The binder, a nanobody, covers a patch of strands and adjoining loops on bacterial polyribonucleotide nucleotidyltransferase, where hydrophobic side chains lie among charged ones.

Target sequence: MDFGACVEILPGTEGLLHISQIAEERIANVTDVLKEGDELAVKVIEVDKTGRIRLSRKEVLIAQKAAKS

Starting nanobody: QVQLVESGGGLVQAGGSLRLSCAASRSISHFLVMGWYRQAPGKQRELVADIFSSGRLPYADSVKGRFTIARDNAKNTAYLQMNSLKPEDTAVYYCNADTGDPYEPPLWGQGTQVTVSS

Here is the predicted structure of the unmutated complex.
Amino acid sequence: MDFGACVEILPGTEGLLHISQIAEERIANVTDVLKEGDELAVKVIEVDKTGRIRLSRKEVLIAQKAAKS
Amino acid sequence: QVQLVESGGGLVQAGGSLRLSCAASRSISHFLVMGWYRQAPGKQRELVADIFSSGRLPYADSVKGRFTIARDNAKNTAYLQMNSLKPEDTAVYYCNADTGDPYEPPLWGQGTQVTVSS
């Protein structure tokens, strides 16, 4: 069972999208929401000291809902 | 509590090979990336290789063609095969694993010494 996804944000560069950051609701399985090769909007939360890029789709969805209201 | 334990380091002559192992105390399917870093005396820790859950395998330029990273989910272990070793590869090698959770830092092993003699 996957606990997240690696998302290509630039050619040759991937960020880490943890299952907790995929949606506002709890996700039982990553593959219920995301499929390999999907294009999705994500926000970069952090680039840590090791150069790992941490992403959030949840924050994008929250911002989109706030913009619609 | 998840722990990472490195093994397989040691003393080897230049041109030789070593295989490092990084065993996790629970399933490595929880990690979006595992990798190996190294630090020689007086230098900053540097990336050697990462293995992303997507299958992407970034290597440092200095090790490309000589080192191969792999993971075995069934054994909860990541491996670094080091071939054609050079004295410049001498360092403490650290295993690293990252769930990708923005609120949890990456996990680090305690390190294993690799010494390459000329």
């Amino acid at each position: 069972m996957d606990f997240g996804a690696c998302v290509e944000i630039l050619p040759g560069t991937e960020g880490l999208l943890h299952i907790s950051q995929i949606a506002e609701e709890r996700i039982a399985n990553v593959t219920d929401v995301l499929k390999e090769g999907d294009e999705l909007a994500v926000k970069v939360i952090e680039v840590d000291k090791t150069g790992r890029i941490r992403l959030s789709r949840k924050e994008v969805l929250i911002a989109q809902k706030a913009a619609k209201s | 509590q998840v722990q990472l334990v490195e093994s397989g380091g040691g003393l080897v002559q230049a041109g030789g090979s070593l295989r490092l192992s990084c065993a996790a105390s629970r399933s490595i399917s929880h990690f979006l990336v595992m990798g190996w870093y190294r630090q020689a005396p007086g230098k900053q820790r540097e990336l050697v290789a990462d293995i992303f859950s997507s299958g992407r395998l970034p290597y440092a330029d200095s090790v490309k063609g000589r080192f191969t990273i792999a993971r075995d989910n069934a054994k909860n272990t990541a491996y670094l095969q080091m071939n054609s070793l050079k004295p410049e590869d001498t360092a403490v090698y650290y295993c690293n694993a990252d769930t990708g959770d923005p609120y949890e830092p990456p996990l680090w092993g305690q390190g294993t010494q690799v010494t390459v003699s000329s």

All structures and outcomes here come from computer prediction, not experiment. Numbering is sequential along each chain. Every change is made in the binder's parent sequence, meaning the best design so far, and the residues it contacts are the target's.

## Design 1

Problem: Binder His30, in CDR1, rests against target Phe3. With phenylalanine in place of His30, would the binder hold on more firmly?

Solution: No, about as firmly in the prediction, so the parent stays. Either ring can lie against Phe3.

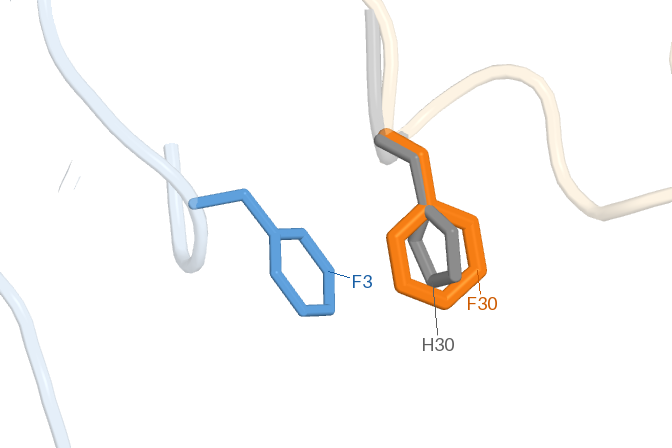
Phenylalanine in place of His30 beside Phe3, with the old side chain gray, the new orange and the target blue. Only one of the repeated predictions is pictured each time, with dashes for its possible hydrogen bonds; only those that persist from model to model count as bonds in the text.

## Design 2

Problem: In CDR3, Asp101 meets target His18, and Pro102 meets Gln21 and Ile45. Are asparagine in place of Asp101 and glutamate in place of Pro102 likely to gain or lose affinity?

Solution: Neither; predicted affinity holds and the parent stays. Asn101 keeps His18, while Glu102 keeps Ile45 and hydrogen-bonds to Gln21, an exposed bond that may be worth little.

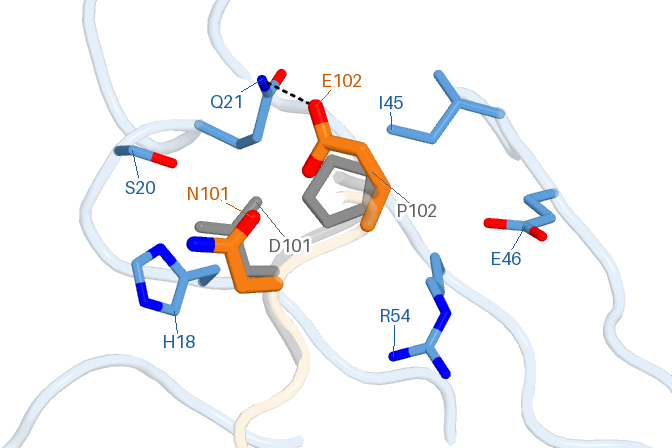
Asn101 and Glu102 near target His18, Gln21 and Ile45.

## Design 3

Problem: In CDR3, Thr99 grazes target His18, and Pro106 grazes Asp48, Arg52 and Arg54. Do serine in place of Thr99 and alanine in place of Pro106 tighten binding?

Solution: No, modelled binding is just as tight, and neither is kept. Ser99 brushes His18 and Ala106 only Arg54; both seem peripheral.

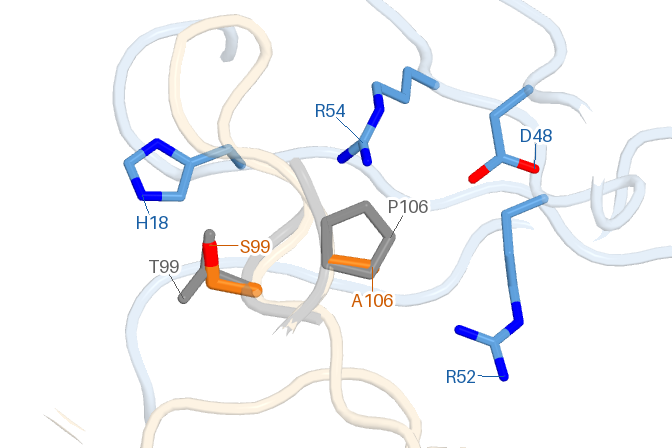
Ser99 and Ala106 near target His18, Asp48, Arg52 and Arg54.

## Design 4

Problem: CDR3's Asp98 touches target Leu16 and forms salt bridges with Arg52 and Arg54, despite nearby Asp48. Gly100 skims Leu16, His18 and Arg54. Would asparagine in place of both be an upgrade?

Solution: No, a large predicted downgrade, and it is discarded. No reliable complex emerges. Lost charge at 98 or crowding at 100 could be responsible.

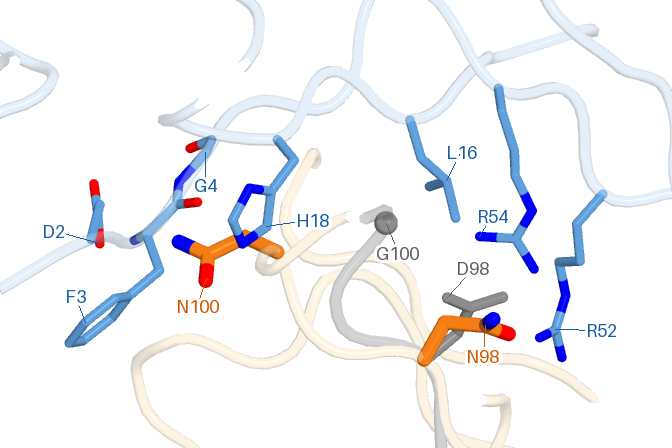
Asn98 and Asn100, overlaid on the parent's pose, near target Leu16, His18, Arg52 and Arg54.

## Design 5

Problem: Ser53, in CDR2, grazes target Cys6, while Pro102 meets Gln21 and Ile45. Would leucine in place of Ser53 and tyrosine in place of Pro102 give a firmer hold?

Solution: No, the computed hold is similar, so the parent stays. Leu53 brushes Gly4 and Cys6, and Tyr102 covers Ile45, Glu46 and Arg54. Lost contacts with Gln21, and between binder Leu32 and target Ala5, may offset this.

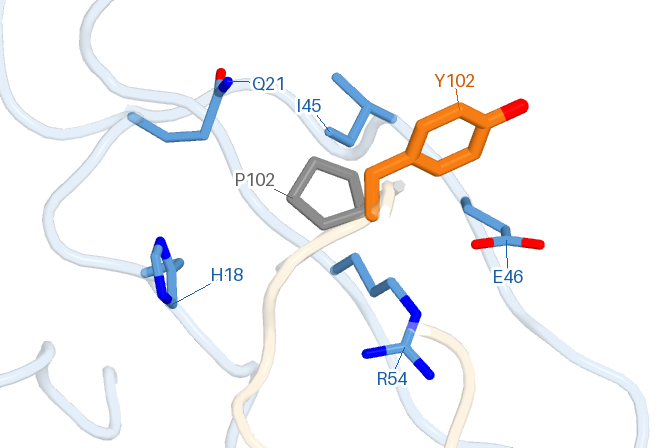
Tyr102 near target Gln21, Ile45, Glu46 and Arg54.

## Design 6

Problem: CDR1's Ser29 lies at the edge of target Met1 and Phe3. Is isoleucine in place of Ser29 likely to gain or lose affinity?

Solution: Probably neither, by prediction, and it is set aside. Ile29 presses against Phe3, but extra cover there seems to add little.

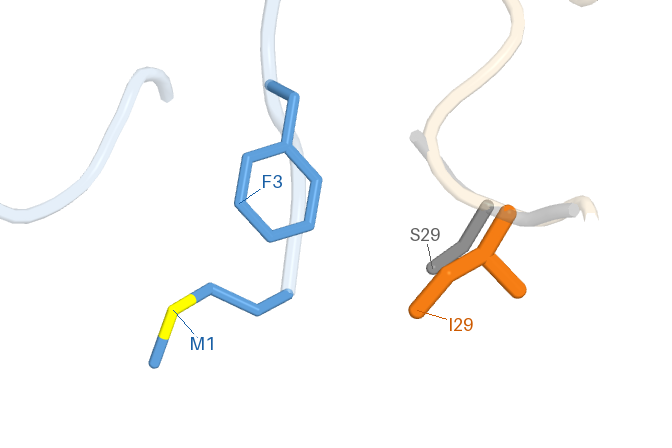
Ile29 beside target Met1 and Phe3.

## Design 7

Problem: CDR2's Arg56 lies on target Gly12 and Glu14, hydrogen-bonding to the Gly12 backbone. Pro102 meets Gln21 and Ile45. Do tyrosine in place of Arg56 and glutamine in place of Pro102 tighten binding?

Solution: No, predicted binding is level and the parent stays. Tyr56 reproduces the arginine's contacts, while Gln102 keeps only Ile45. Binder Ser53 gains target Met1 as Leu32 loses Ala5, perhaps an even trade.

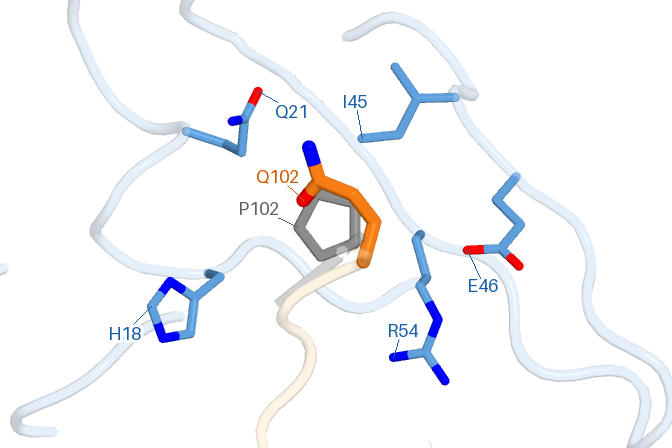
Gln102 near target Gln21 and Ile45.

## Design 8

Problem: Asp98 sits against target Leu16 and pairs with Arg52 and Arg54. Would tryptophan in place of Asp98 be an upgrade?

Solution: No, a severe predicted downgrade, also discarded. The binder finds no convincing position. This single change shows that position 98 matters, probably because a bulky neutral ring cannot replace a small acid between arginines.

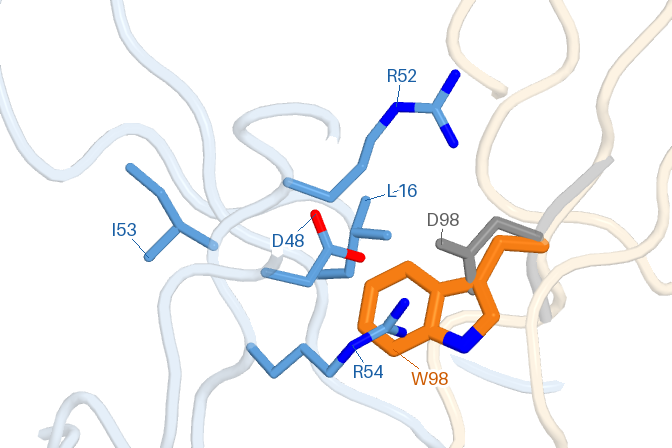
Trp98, overlaid on the parent's pose, near target Leu16, Asp48, Arg52 and Arg54.

## Design 9

Problem: Ser53 grazes target Cys6, and Asp101 meets His18. With asparagine in place of Ser53 and leucine in place of Asp101, would the binder hold more firmly?

Solution: Yes, more firmly in the prediction, and this becomes the parent. Asn53 brushes Gly4, Ala5 and Cys6, and Leu101 rests on His18. Binder Tyr103 now lies against target Glu46, and the backbones of Tyr103 and Glu104 hydrogen-bond to Glu46 and Arg54 respectively, though Leu32 loses Ala5. CDR3 may be better seated, but neither change can be credited alone.

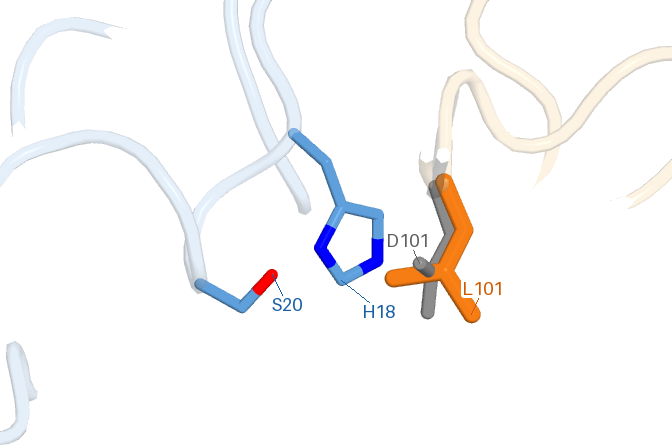
Leu101 beside target His18 and Ser20.

## Design 10

Problem: Gly100 skims target Leu16, His18 and Arg54, and Leu101 rests on His18. Is aspartate in place of both likely to gain or lose affinity?

Solution: Likely to lose a great deal, by prediction, so the parent stays. No trustworthy complex forms. Since the starting design accommodates Asp101, suspicion falls on position 100, where the loop may need glycine's small size or flexibility.

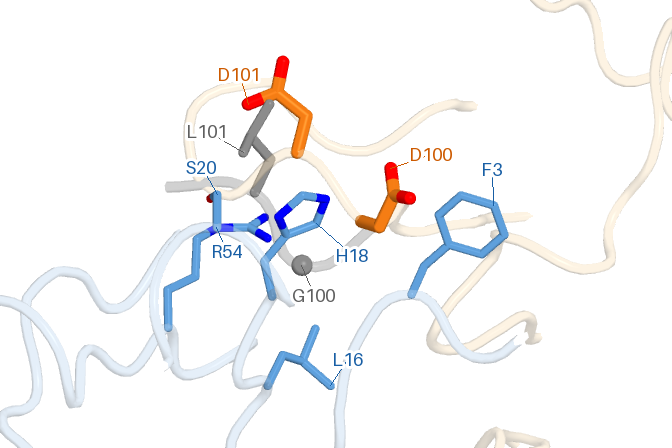
Asp100 and Asp101, overlaid on the parent's pose, near target Leu16, His18 and Arg54.

## Design 11

Problem: Arg56 touches target Gly12 and Glu14 and bonds to the Gly12 backbone. Does tyrosine in place of Arg56, on its own, tighten binding?

Solution: No, computed binding is just as tight, and arginine stays. Tyr56 makes the same contacts, suggesting that positive charge is dispensable here. Binder Tyr103 adds a hydrogen bond to the target's Ile45 backbone, without evident benefit.

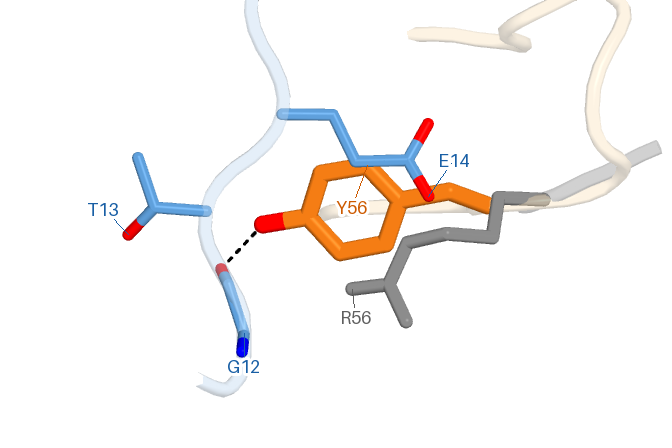
Tyr56 beside target Gly12, Thr13 and Glu14.

## Design 12

Problem: CDR1's Val33 nestles against target Leu16 and Arg52, and Leu101 against His18. Would arginine in place of both be an upgrade?

Solution: No, a steep predicted downgrade, and both are dropped. The model cannot place the binder reliably. Arg33 would bring bulk and like charge close to Arg52, though Arg101 may share the blame.

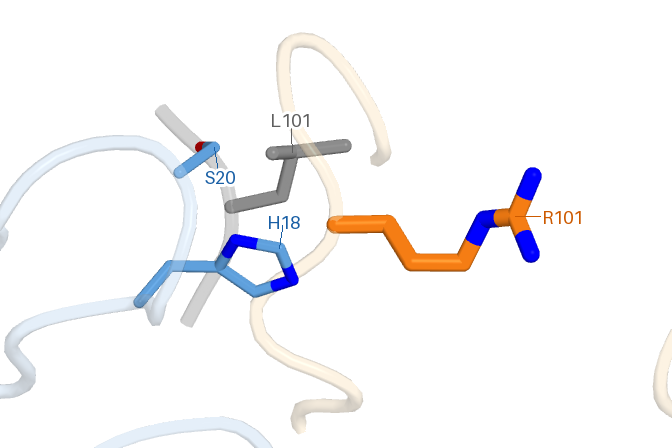
Arg101, overlaid on the parent's pose, near target His18 and Ser20.

## Design 13

Problem: His30 rests on target Phe3, and Pro102 on Gln21 and Ile45. Would valine in place of His30 and leucine in place of Pro102 give a firmer hold?

Solution: Yes, the predicted hold is firmer, making this the parent. Val30 keeps Phe3, and Leu102 adds Arg54 to proline's contacts. Binder Asn53 bonds to the target's Gly4 backbone, and Tyr103 shifts its packing from Glu46 to Ile45. Leucine may fit where glutamate, tyrosine and glutamine brought no gain, but all were tested alongside other changes.

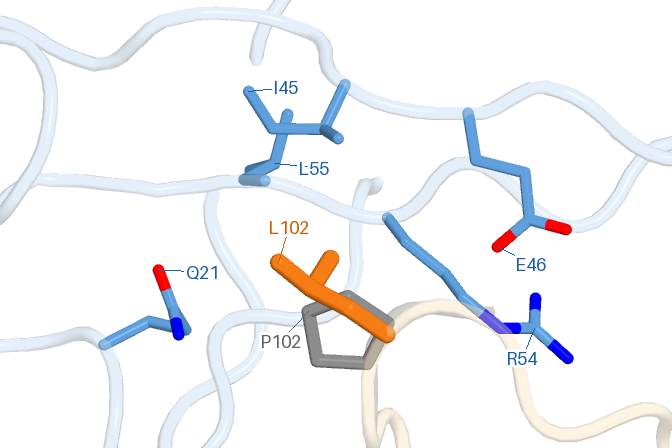
Leu102 near target Gln21, Ile45 and Arg54.

## Design 14

Problem: Asn53 hydrogen-bonds to the target's Gly4 backbone. Is lysine in place of Asn53 likely to gain or lose affinity?

Solution: Neither; predicted affinity holds and asparagine stays. Lys53 forms a salt bridge with Asp2 instead, apparently exchanging one polar contact for another of similar worth.

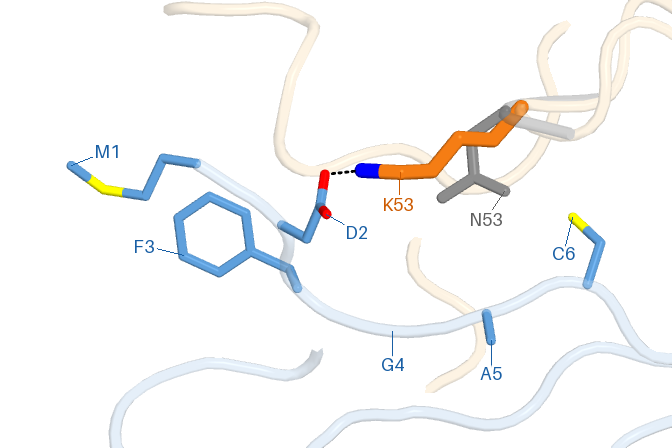
Lys53 near target Asp2 and Gly4.

## Design 15

Problem: CDR1's Leu32 lies against target Gly4 and Leu16. Does aspartate in place of Leu32 tighten binding?

Solution: No, modelled binding is far weaker, so leucine stays. No dependable complex appears, probably because a charge against this nonpolar patch loses its water without finding a partner.

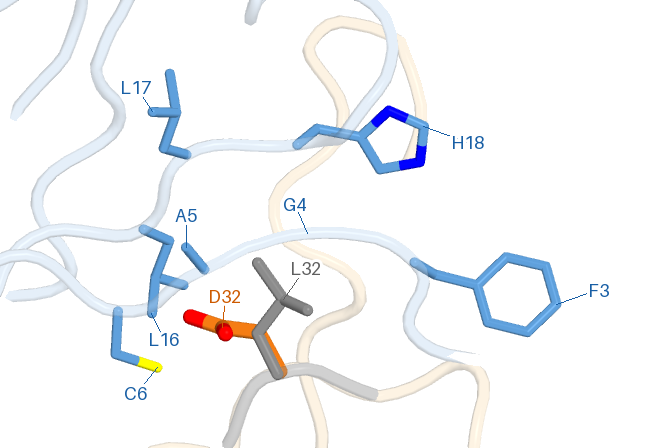
Asp32, overlaid on the parent's pose, near target Gly4, Ala5 and Leu16.

## Design 16

Problem: Pro106 now grazes target Asp48, Thr50 and Arg54. Would glycine in place of Pro106 be an upgrade?

Solution: Yes, a predicted upgrade, and it is kept. Gly106 only brushes Arg54, while the binder's framework Tyr37 gains contact with Thr50. The contacts explain little; glycine may let CDR3 settle in a way that alanine, tried earlier with another change, does not.

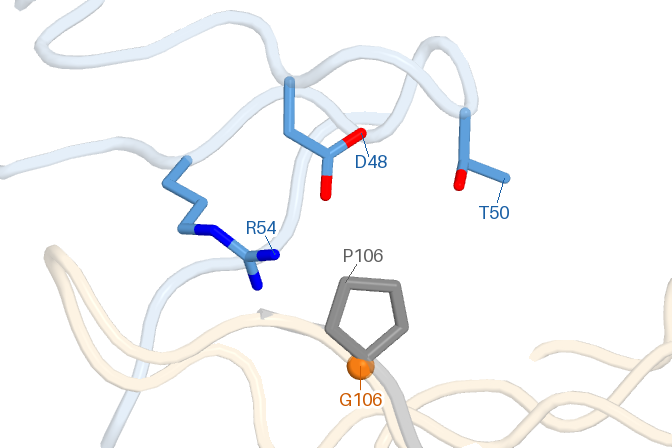
Gly106 near target Asp48, Thr50 and Arg54.

## What the predictions favor

Design 16 is the best overall, carrying Val30, Asn53, Leu101, Leu102 and Gly106. Its predicted binding is far better than the start's, though the modelled interface is only moderately certain.

Final nanobody: QVQLVESGGGLVQAGGSLRLSCAASRSISVFLVMGWYRQAPGKQRELVADIFNSGRLPYADSVKGRFTIARDNAKNTAYLQMNSLKPEDTAVYYCNADTGLLYEPGLWGQGTQVTVSS

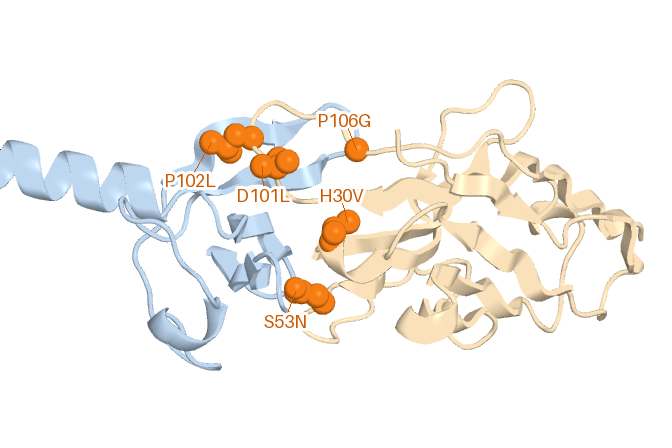
The final complex, with the target pale blue, the binder pale orange and changed side chains as orange spheres.

The predictions favor hydrophobic cover for target Leu16, supplied by binder Leu32, Val33 and Phe52, and acidic partners for the neighboring arginines: binder Asp50 for Arg52 and Asp98 for Arg54. Of these, only positions 32 and 98 are tested singly.

In CDR3, the favored pattern is glycine at 100 and 106, with leucines at 101 and 102 against target His18, Gln21 and Ile45, although each leucine arrives with a second change. Binder positions 29, 30, 53 and 56, around the rim, accept varied side chains.

The predictions argue against an acid at binder position 32 and a bulky neutral residue at 98. Less certainly, since the evidence comes from paired changes, they discourage removing the charge at 98, replacing Gly100, or putting arginine at 33 and 101.